# Interface mutations in a nanobody designed against a RelE/StbE family toxin

The target was an addiction module toxin of the RelE/StbE family.

Target sequence: MMELHWTTHAIQDREAIYDYIEANNPSAALALDELFAEKAARLINQPSLGRPGRVPGTREWVAHQNYILVYDVVGRSVRMLRILHAARQWPP

Starting nanobody, numbered sequentially along the chain: EVQLVESGGGLVQPGGSLRLSCAASGFIFSNHSMSWVRQAPGKGLEWIGRIRFTGHTNYNPSLKSLVTISRDNSKNTLYLQMNSLRAEDTATYYCARSKIGMQNSNEITASDVKYWGQGTTVTVSS

This is the structural model for those sequences.
């Protein structure tokens, strides 16, 4: 059974997105955060949903209109690496 | 299937303390923010607070000094610690997953709750 892990950077991304949206719309922030949780959980069963990422060894999944989930698969773990805004240059 | 089961309710004296538990199953508990809500007899649903997946909490300002929300991800369990209980805290207490805790309102409707349990009843009476 594959496991889901959130790296420190991915946690920081998730928190920053939440805080940004919560400032004006707490309900939207909660709904988006729930969406990230649900989308990441799908990768346990379907780790190939993302395309090969811009960083070798990673995959990217456009799981929301404005956000990209960056992850890799190492052994039996799906590791959430980043959550990027779709227009953001990354890596810088 | 998502399941949330509250427990720990009962009769408590005014000024007393009580800890409620919510056992979660059917989803990756550690991946989700969780909330507590309550409903006093004949009243609407009242948001108590939420705890994010990281453990950060937000509380209804009117209840902030009385409650503490915590979670134990290894046990898939959400907790509500209540102190200095008053008769007006008599209610059925529910745990919930999803979008609850609107910034400008302490009142919520059932449609604001995607998943919730059957509740546990707390009675504060001498």
């Amino acid at each position: 059974m594959m496991e889901l892990h959130w790296t420190t950077h991915a946690i920081q991304d998730r928190e920053a997105i939440y805080d940004y949206i919560e400032a004006n719309n707490p309900s939207a922030a909660l709904a988006l955060d729930e969406l990230f949780a649900e989308k990441a959980a799908r990768l346990i069963n379907q780790p190939s949903l993302g395309r090969p990422g811009r960083v070798p060894g990673t995959r990217e999944w456009v799981a929301h209109q404005n956000y990209i989930l960056v992850y890799d698969v190492v052994g039996r773990s799906v590791r959430m690496l980043r959550i990027l805004h779709a227009a953001r240059q990354w890596p810088p | 299937e998502v399941q949330l089961v509250e427990s720990g309710g009962g009769l408590v004296q005014p000024g007393g303390s009580l800890r409620l538990s919510c056992a979660a199953s059917g989803f990756i508990f550690s991946n989700h923010s969780m909330s507590w809500v309550r409903q006093a007899p004949g009243k609407g649903l009242e948001w108590i607070g939420r705890i994010r997946f990281t453990g950060h909490t937000n509380y209804n300002p009117s209840l902030k000094s009385l409650v503490t929300i915590s979670r134990d991800n290894s046990k898939n369990t959400l907790y509500l610690q209540m102190n200095s209980l008053r008769a007006e805290d008599t209610a059925t207490y529910y745990c919930a997953r999803s979008k609850i805790g609107m910034q400008n309102s302490n009142e919520i409707t059932a449609s604001d709750v995607k998943y919730w349990g059957q509740g546990t009843t707390v009675t504060v009476s001498s």

All structures and binding outcomes here are computed predictions, with no experimental measurements behind them.

## CDR2 and the base of CDR3

Design 1 combined F53A, N58K and R97Y, and was predicted to fall behind the starting nanobody, the first incumbent, if tested. Binder F53 had rested against target R14, N58 had grazed target Y18 and E22, and R97 had formed salt bridges with target E34 and E38. No reliable pose was obtained for the variant. Loss of the aromatic ring at 53 or the charge at 97 could have been responsible.

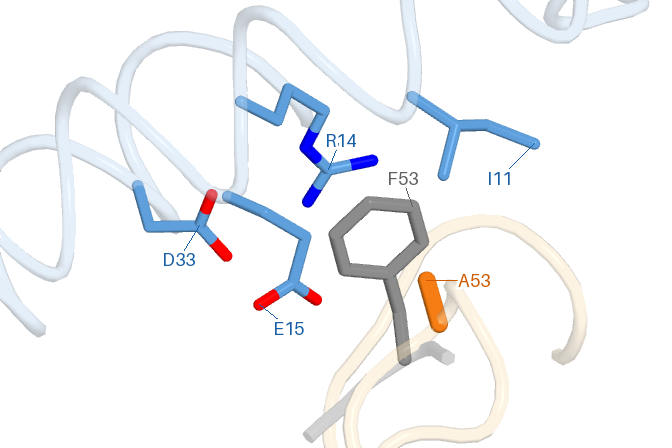
The F53A site with target I11, R14, E15 and D33; close-ups show the old side chain in gray, the new one in orange and target residues in blue. Only one of the repeated predictions is pictured each time, with dashes for its possible hydrogen bonds; only those that persist from model to model count as bonds in the text.

In design 2, H56F, R97I and I100V together were computed to reduce affinity, so the starting sequence was retained. Binder H56 had hydrogen-bonded to target E15, and I100 had made marginal contact with target L30. The variant could not be placed with confidence, but phenylalanine cannot supply that hydrogen bond, and isoleucine at 97 offers no charge to pair with target E34 and E38.

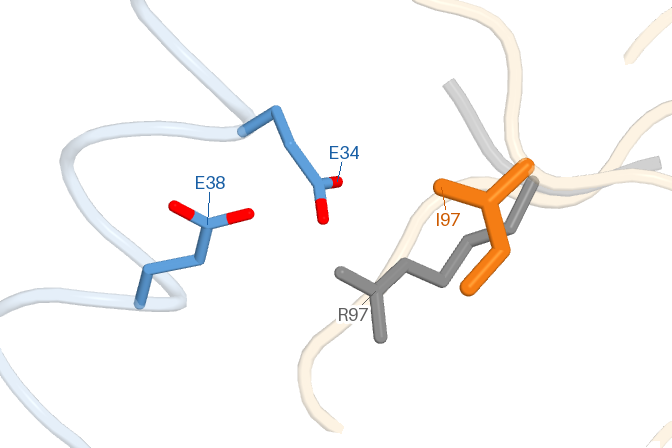
The R97I site with target E34 and E38.

Design 3, carrying H56R alone, appeared in the model to bind far more strongly than the incumbent. In CDR2, the histidine's hydrogen bond to target E15 gave way to salt bridges with E15 and D19, a helical turn apart. Binder R52 exchanged target D19 for D33 and came close to the like-charged target R14, while binder T54 lost its hydrogen bond to E15. In this background, arginine's reach and charge probably suited the acidic patch. H56R was carried forward.

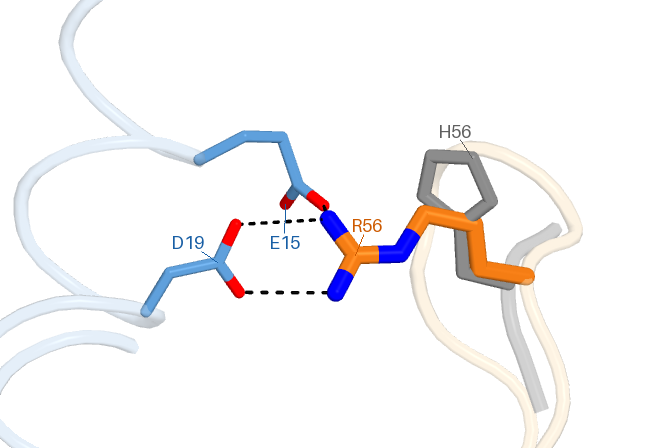
The H56R site with target E15 and D19.

Design 4 was evaluated with R50K, R52S and R97K, and the predicted effect on binding was strongly unfavorable. In the incumbent, binder R50 had engaged target Y18, E22 and L30, R52 had bridged target E15 and D33 while lying against Y18, and R97 had paired with target E34 and E38. No dependable pose emerged. Serine removes a charge, whereas lysine keeps it but lacks arginine's flat hydrogen-bonding group; these effects could not be separated.

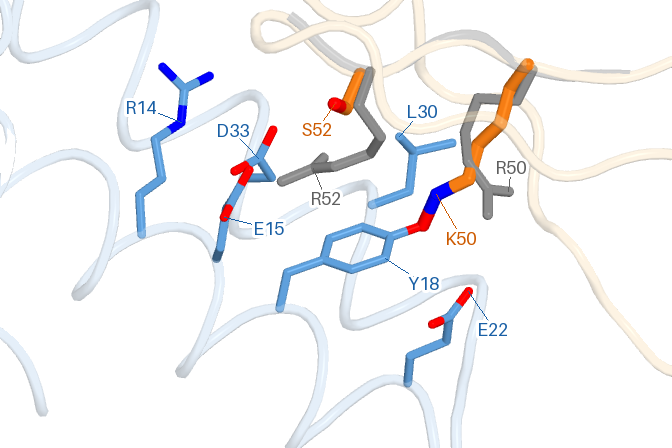
R50K and R52S with target R14, E15, Y18, E22, L30 and D33.

## CDR1 and the neighboring loops

Design 5, with N31W, R52H and K99M, yielded a binder expected to grip the target far less firmly than the incumbent. Binder N31 had hydrogen-bonded to target W6, R14 and the backbone of A37, and K99 had leaned on target A31. The new contacts were unresolved. Tryptophan may have been too bulky for the polar site at 31, and histidine at 52 too short and weakly charged to replace the arginine's salt bridges.

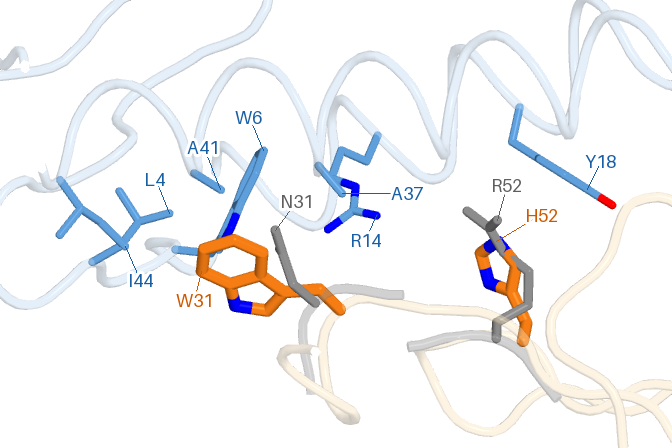
N31W and R52H with target residues including W6, R14, Y18 and A37.

If tested, design 6 (N31K, I100T and Q103A) would be expected to finish far behind the incumbent. It gave no trustworthy pose. Lysine introduced a positive charge where binder N31 had bonded to target R14, making repulsion a possible cause. The CDR3 mutations also altered I100, at the edge of target L30, and truncated Q103, which had rested on target P26.

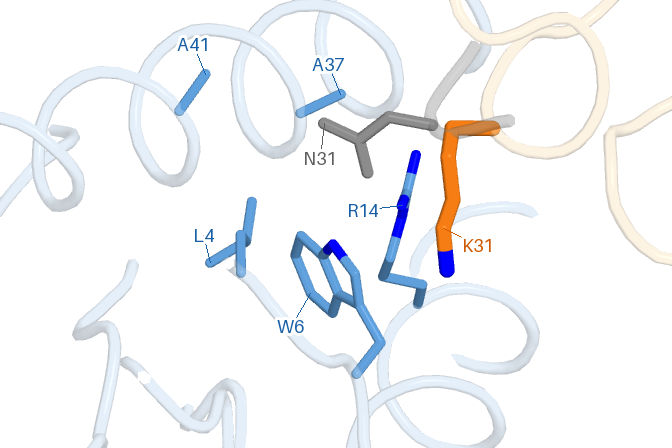
The N31K site with target L4, W6, R14, A37 and A41.

For the modelled complex, the combination of N31Y, R52L and I100F in design 7 was strongly affinity-reducing. The binder lost the small amide that had bonded to target W6 and R14 and the charge that had paired with target E15 and D33, while gaining bulk at a position near target L30. Without a reliable structure, no single mutation could be blamed.

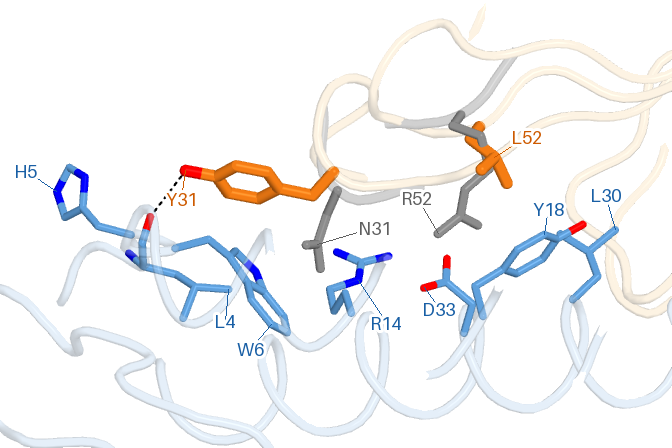
N31Y and R52L with target residues including W6, R14, Y18 and D33.

Design 8 carried S33T, F53Y and R56L, and seemed from the prediction to bind much less strongly than the incumbent. Binder S33 had just reached target D33, F53 had covered target I11 and R14, and R56 had bridged target E15 and D19. The variant's placement was uncertain. Crowding by the added methyl or hydroxyl group was one possibility, and the result did not establish a need for charge at 56.

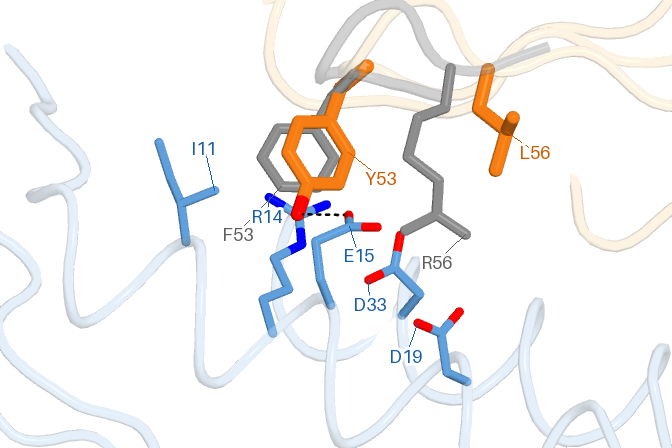
F53Y and R56L with target I11, R14, E15, D19 and D33.

When N31E, R97K and Q103Y were evaluated as design 9, the computed verdict on binding was strongly unfavorable. Glutamate might in principle pair with target R14, but unlike the binder's N31 side chain it cannot ordinarily donate a hydrogen bond, as a backbone carbonyl at target A37 would require. The binder's partners for target E34, E38 and P26 changed as well, and no credible pose was available to distinguish the causes.

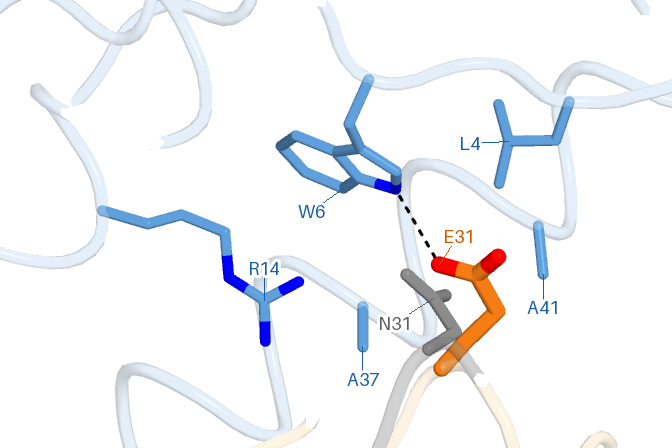
The N31E site with target L4, W6, R14, A37 and A41.

## CDR2 and CDR3 along the target helices

Design 10, combining N58R, M102S and Q103T, yielded a binder predicted to grip more firmly than the incumbent. Binder positions 58 and 102 had lacked steady contacts. R58 now lay against target E22 and formed a salt bridge with it, while S102 and T103 only brushed target P26, where Q103 had packed. Binder N31 lost a hydrogen bond to target R14 and its contacts with A37. The new ion pair was a plausible source of the gain, although no variant isolated it. All three mutations were carried forward alongside H56R.

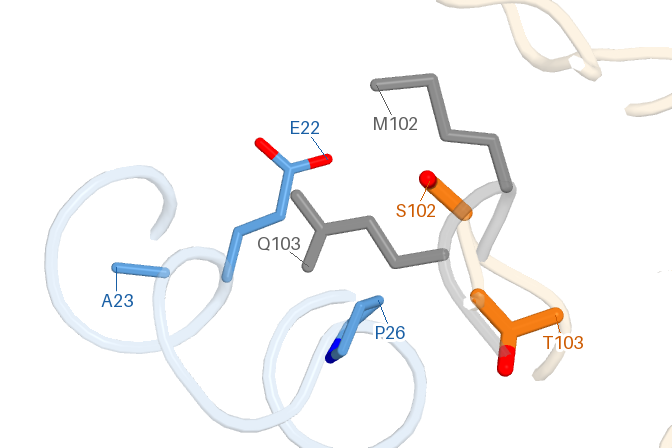
Q103T and M102S with target E22, A23 and P26.

Design 11 introduced E107T and was predicted to come out about level with the incumbent if tested. Neither side chain at this CDR3 position made a persistent contact with the target, which probably explained why removing a negative charge mattered so little. The mutation was not kept.

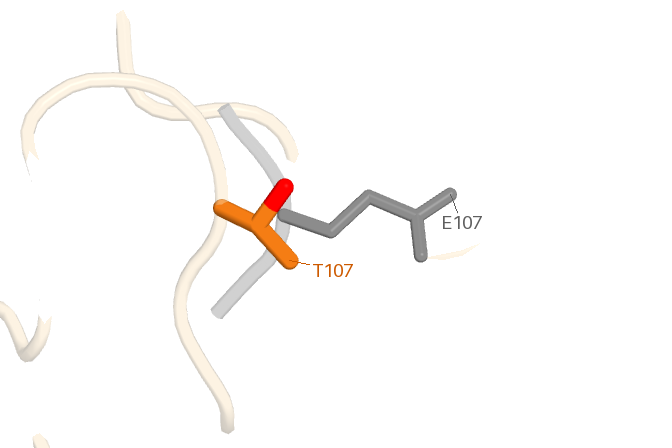
The E107T site, with no target residue close enough to be drawn.

In the complex modelled for design 12, R52Y was a strongly affinity-reducing change. The binder's tyrosine packed against target E15, Y18 and D33 and hydrogen-bonded to D33, but could not reproduce the arginine's salt bridges to E15 and D33. The pose shifted, and binder K114 lost its salt bridge to target E38. Positive charge at 52 thus seemed more useful than aromatic packing, despite the nearby target R14.

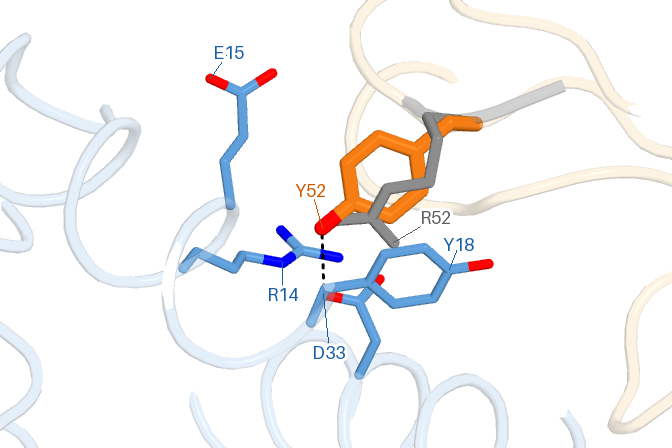
The R52Y site with target R14, E15, Y18 and D33.

Design 13, the V113F variant, appeared by computation to bind far more strongly than the incumbent. Valine at this CDR3 position had made no steady contact, whereas phenylalanine reached target L30. The pose shifted, and binder N31 recovered its lost contacts with target R14 and A37. Binder R52 was no longer close to target R14 or paired with D33, and binder K114 lost its bridge to target E38. The gain may have reflected both hydrophobic packing and a better seating of the whole nanobody. V113F was carried forward.

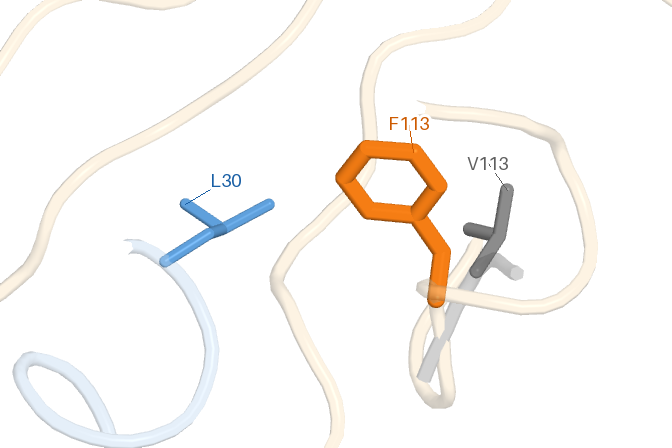
The V113F site with target L30.

## The CDR2 loop and its surroundings

Design 14 was assessed with H32N, F53W and N104Y, and the predicted effect on binding was strongly unfavorable. Binder N32 kept a hydrogen bond to target E34 but lost the histidine's packing on A37, and Y104 scarcely reached target N25, to which N104 had hydrogen-bonded. W53 retained target I11 and R14, adding contact with W6 and a hydrogen bond to E15. Elsewhere, binder S33 lost its hydrogen bond to target D33, and binder R52 gave up target D19 and E22 for D33, again close to R14. The larger ring's extra contacts apparently did not offset the disturbed polar network.

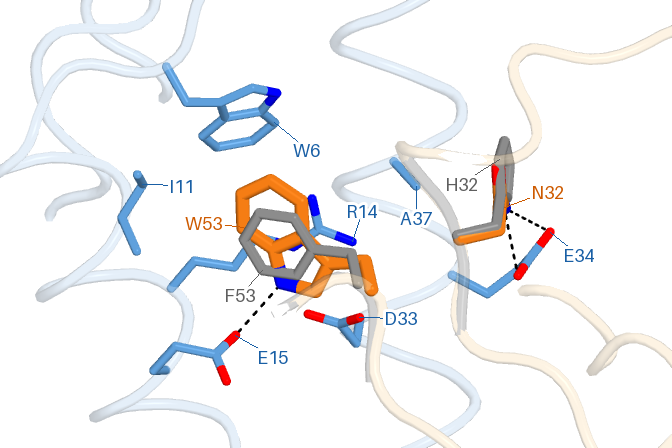
F53W and H32N with target W6, I11, R14, E15, D33, E34 and A37.

In design 15, R52D yielded a binder expected to hold the target much less firmly than the incumbent. The arginine had formed salt bridges with target E15, D19 and E22 and rested on Y18; the aspartate had no lasting contact. Binder S98 also lost its packing on target E34, and binder D112 its hydrogen bond to target S27. A short, negative side chain was presumably repelled by this acidic helix face.

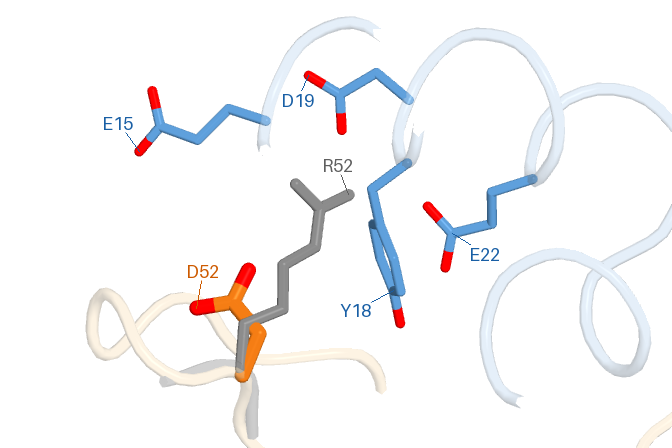
The R52D site with target E15, Y18, D19 and E22.

Were design 16 tested, its F53D, R58E and I100N mutations would be expected to leave it far behind the incumbent. Binder F53 had packed against target I11 and R14, R58 had paired with target E22, and I100 had by now settled against target E34, L35 and E38. No reliable pose was found. Making the hydrophobic side chains polar and reversing the charge opposite E22 could each have contributed.

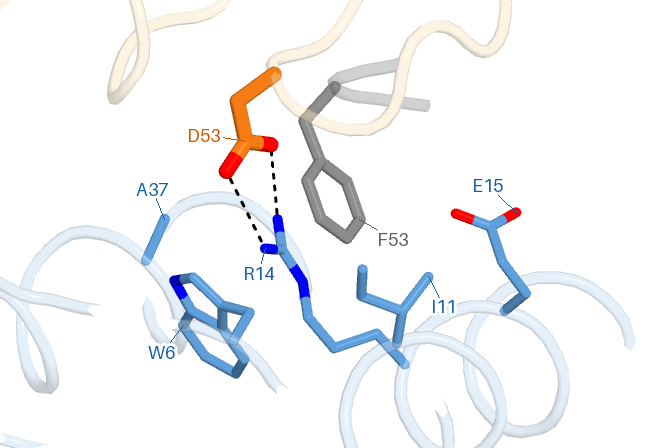
The F53D site with target W6, I11, R14, E15 and A37.

For design 17, F53R, S105E and Y115W together were computed to reduce affinity sharply. Arginine placed a positive charge where the binder's phenyl ring had met target I11 and R14, suggesting repulsion. Binder S105 had made a backbone hydrogen bond with target N25, and Y115 had only skimmed target E38. Those contacts offered no clear explanation, and the variant's own pose was uncertain.

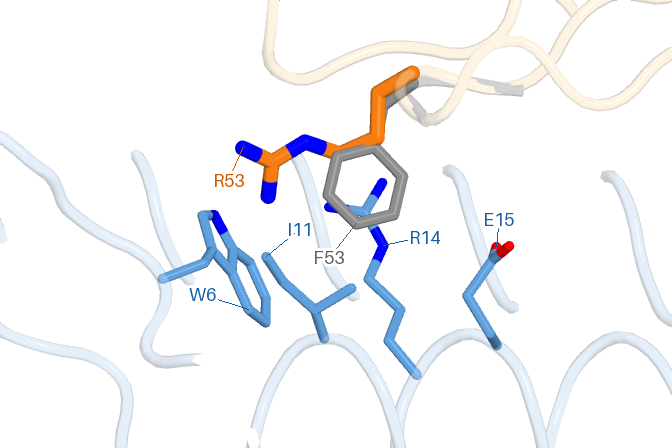
F53R, with the variant laid onto the earlier design's pose, beside target W6, I11, R14 and E15.

Design 18, carrying R56N, seemed in the model to bind about as strongly as the incumbent, which was retained. The binder's salt bridges from this position to target E15 and D19 gave way to a glancing contact with E15. The contacts did not explain why this cost so little after the large gain from H56R. Possibly binder R52, which reached the same acids in the incumbent, and the intervening mutations had made R56 dispensable.

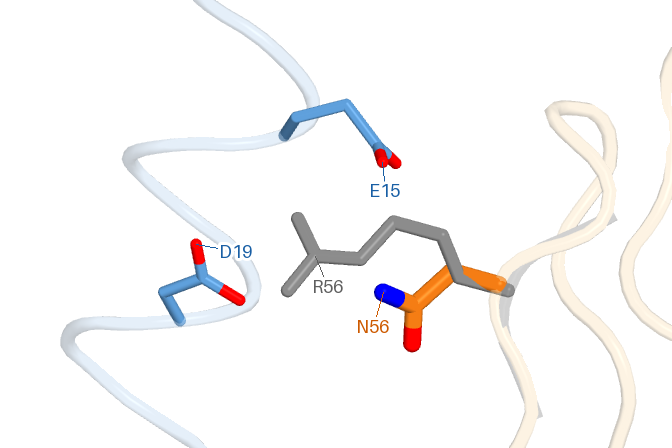
The R56N site with target E15 and D19.

## The interface as a whole

The best design overall was design 13, which carried H56R, N58R, M102S, Q103T and V113F. It was predicted to bind far better than the starting nanobody, and its interface was modelled with confidence.

Final sequence: EVQLVESGGGLVQPGGSLRLSCAASGFIFSNHSMSWVRQAPGKGLEWIGRIRFTGRTRYNPSLKSLVTISRDNSKNTLYLQMNSLRAEDTATYYCARSKIGSTNSNEITASDFKYWGQGTTVTVSS

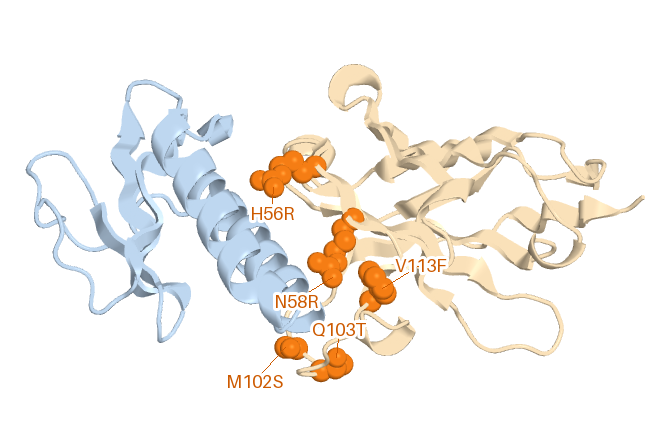
The whole final complex, with the target in pale blue, the binder in pale orange and side chains that differ from the start as orange spheres.

The predictions favored long, positive side chains opposite the target's acidic helices. Binder R50, R52, R56 and R58 faced the strip formed by target E15, D19 and E22, while binder R97 paired with target E34 and E38. The evidence was clearest at 52, where tyrosine and aspartate each caused a large loss alone. At 56, arginine was much better than histidine early on, but asparagine served about equally well in the final background. Support for the other arginines came only from combined mutations.

Hydrophobic packing complemented these charges. Phenylalanine at binder 113, against target L30, gave a large predicted gain by itself. Less directly, the results favored keeping binder F53 against target I11 and R14, I100 against target E34, L35 and E38, and the compact polar residues N31, H32 and S33 in CDR1. Binder position 107, which had no steady contact, tolerated threonine.

The predictions argued most directly against removing or reversing the charge at binder 52. With less certainty, because other mutations accompanied them, they also argued against bulky or charged residues at 31 and against replacing F53 or R97, even with similar side chains.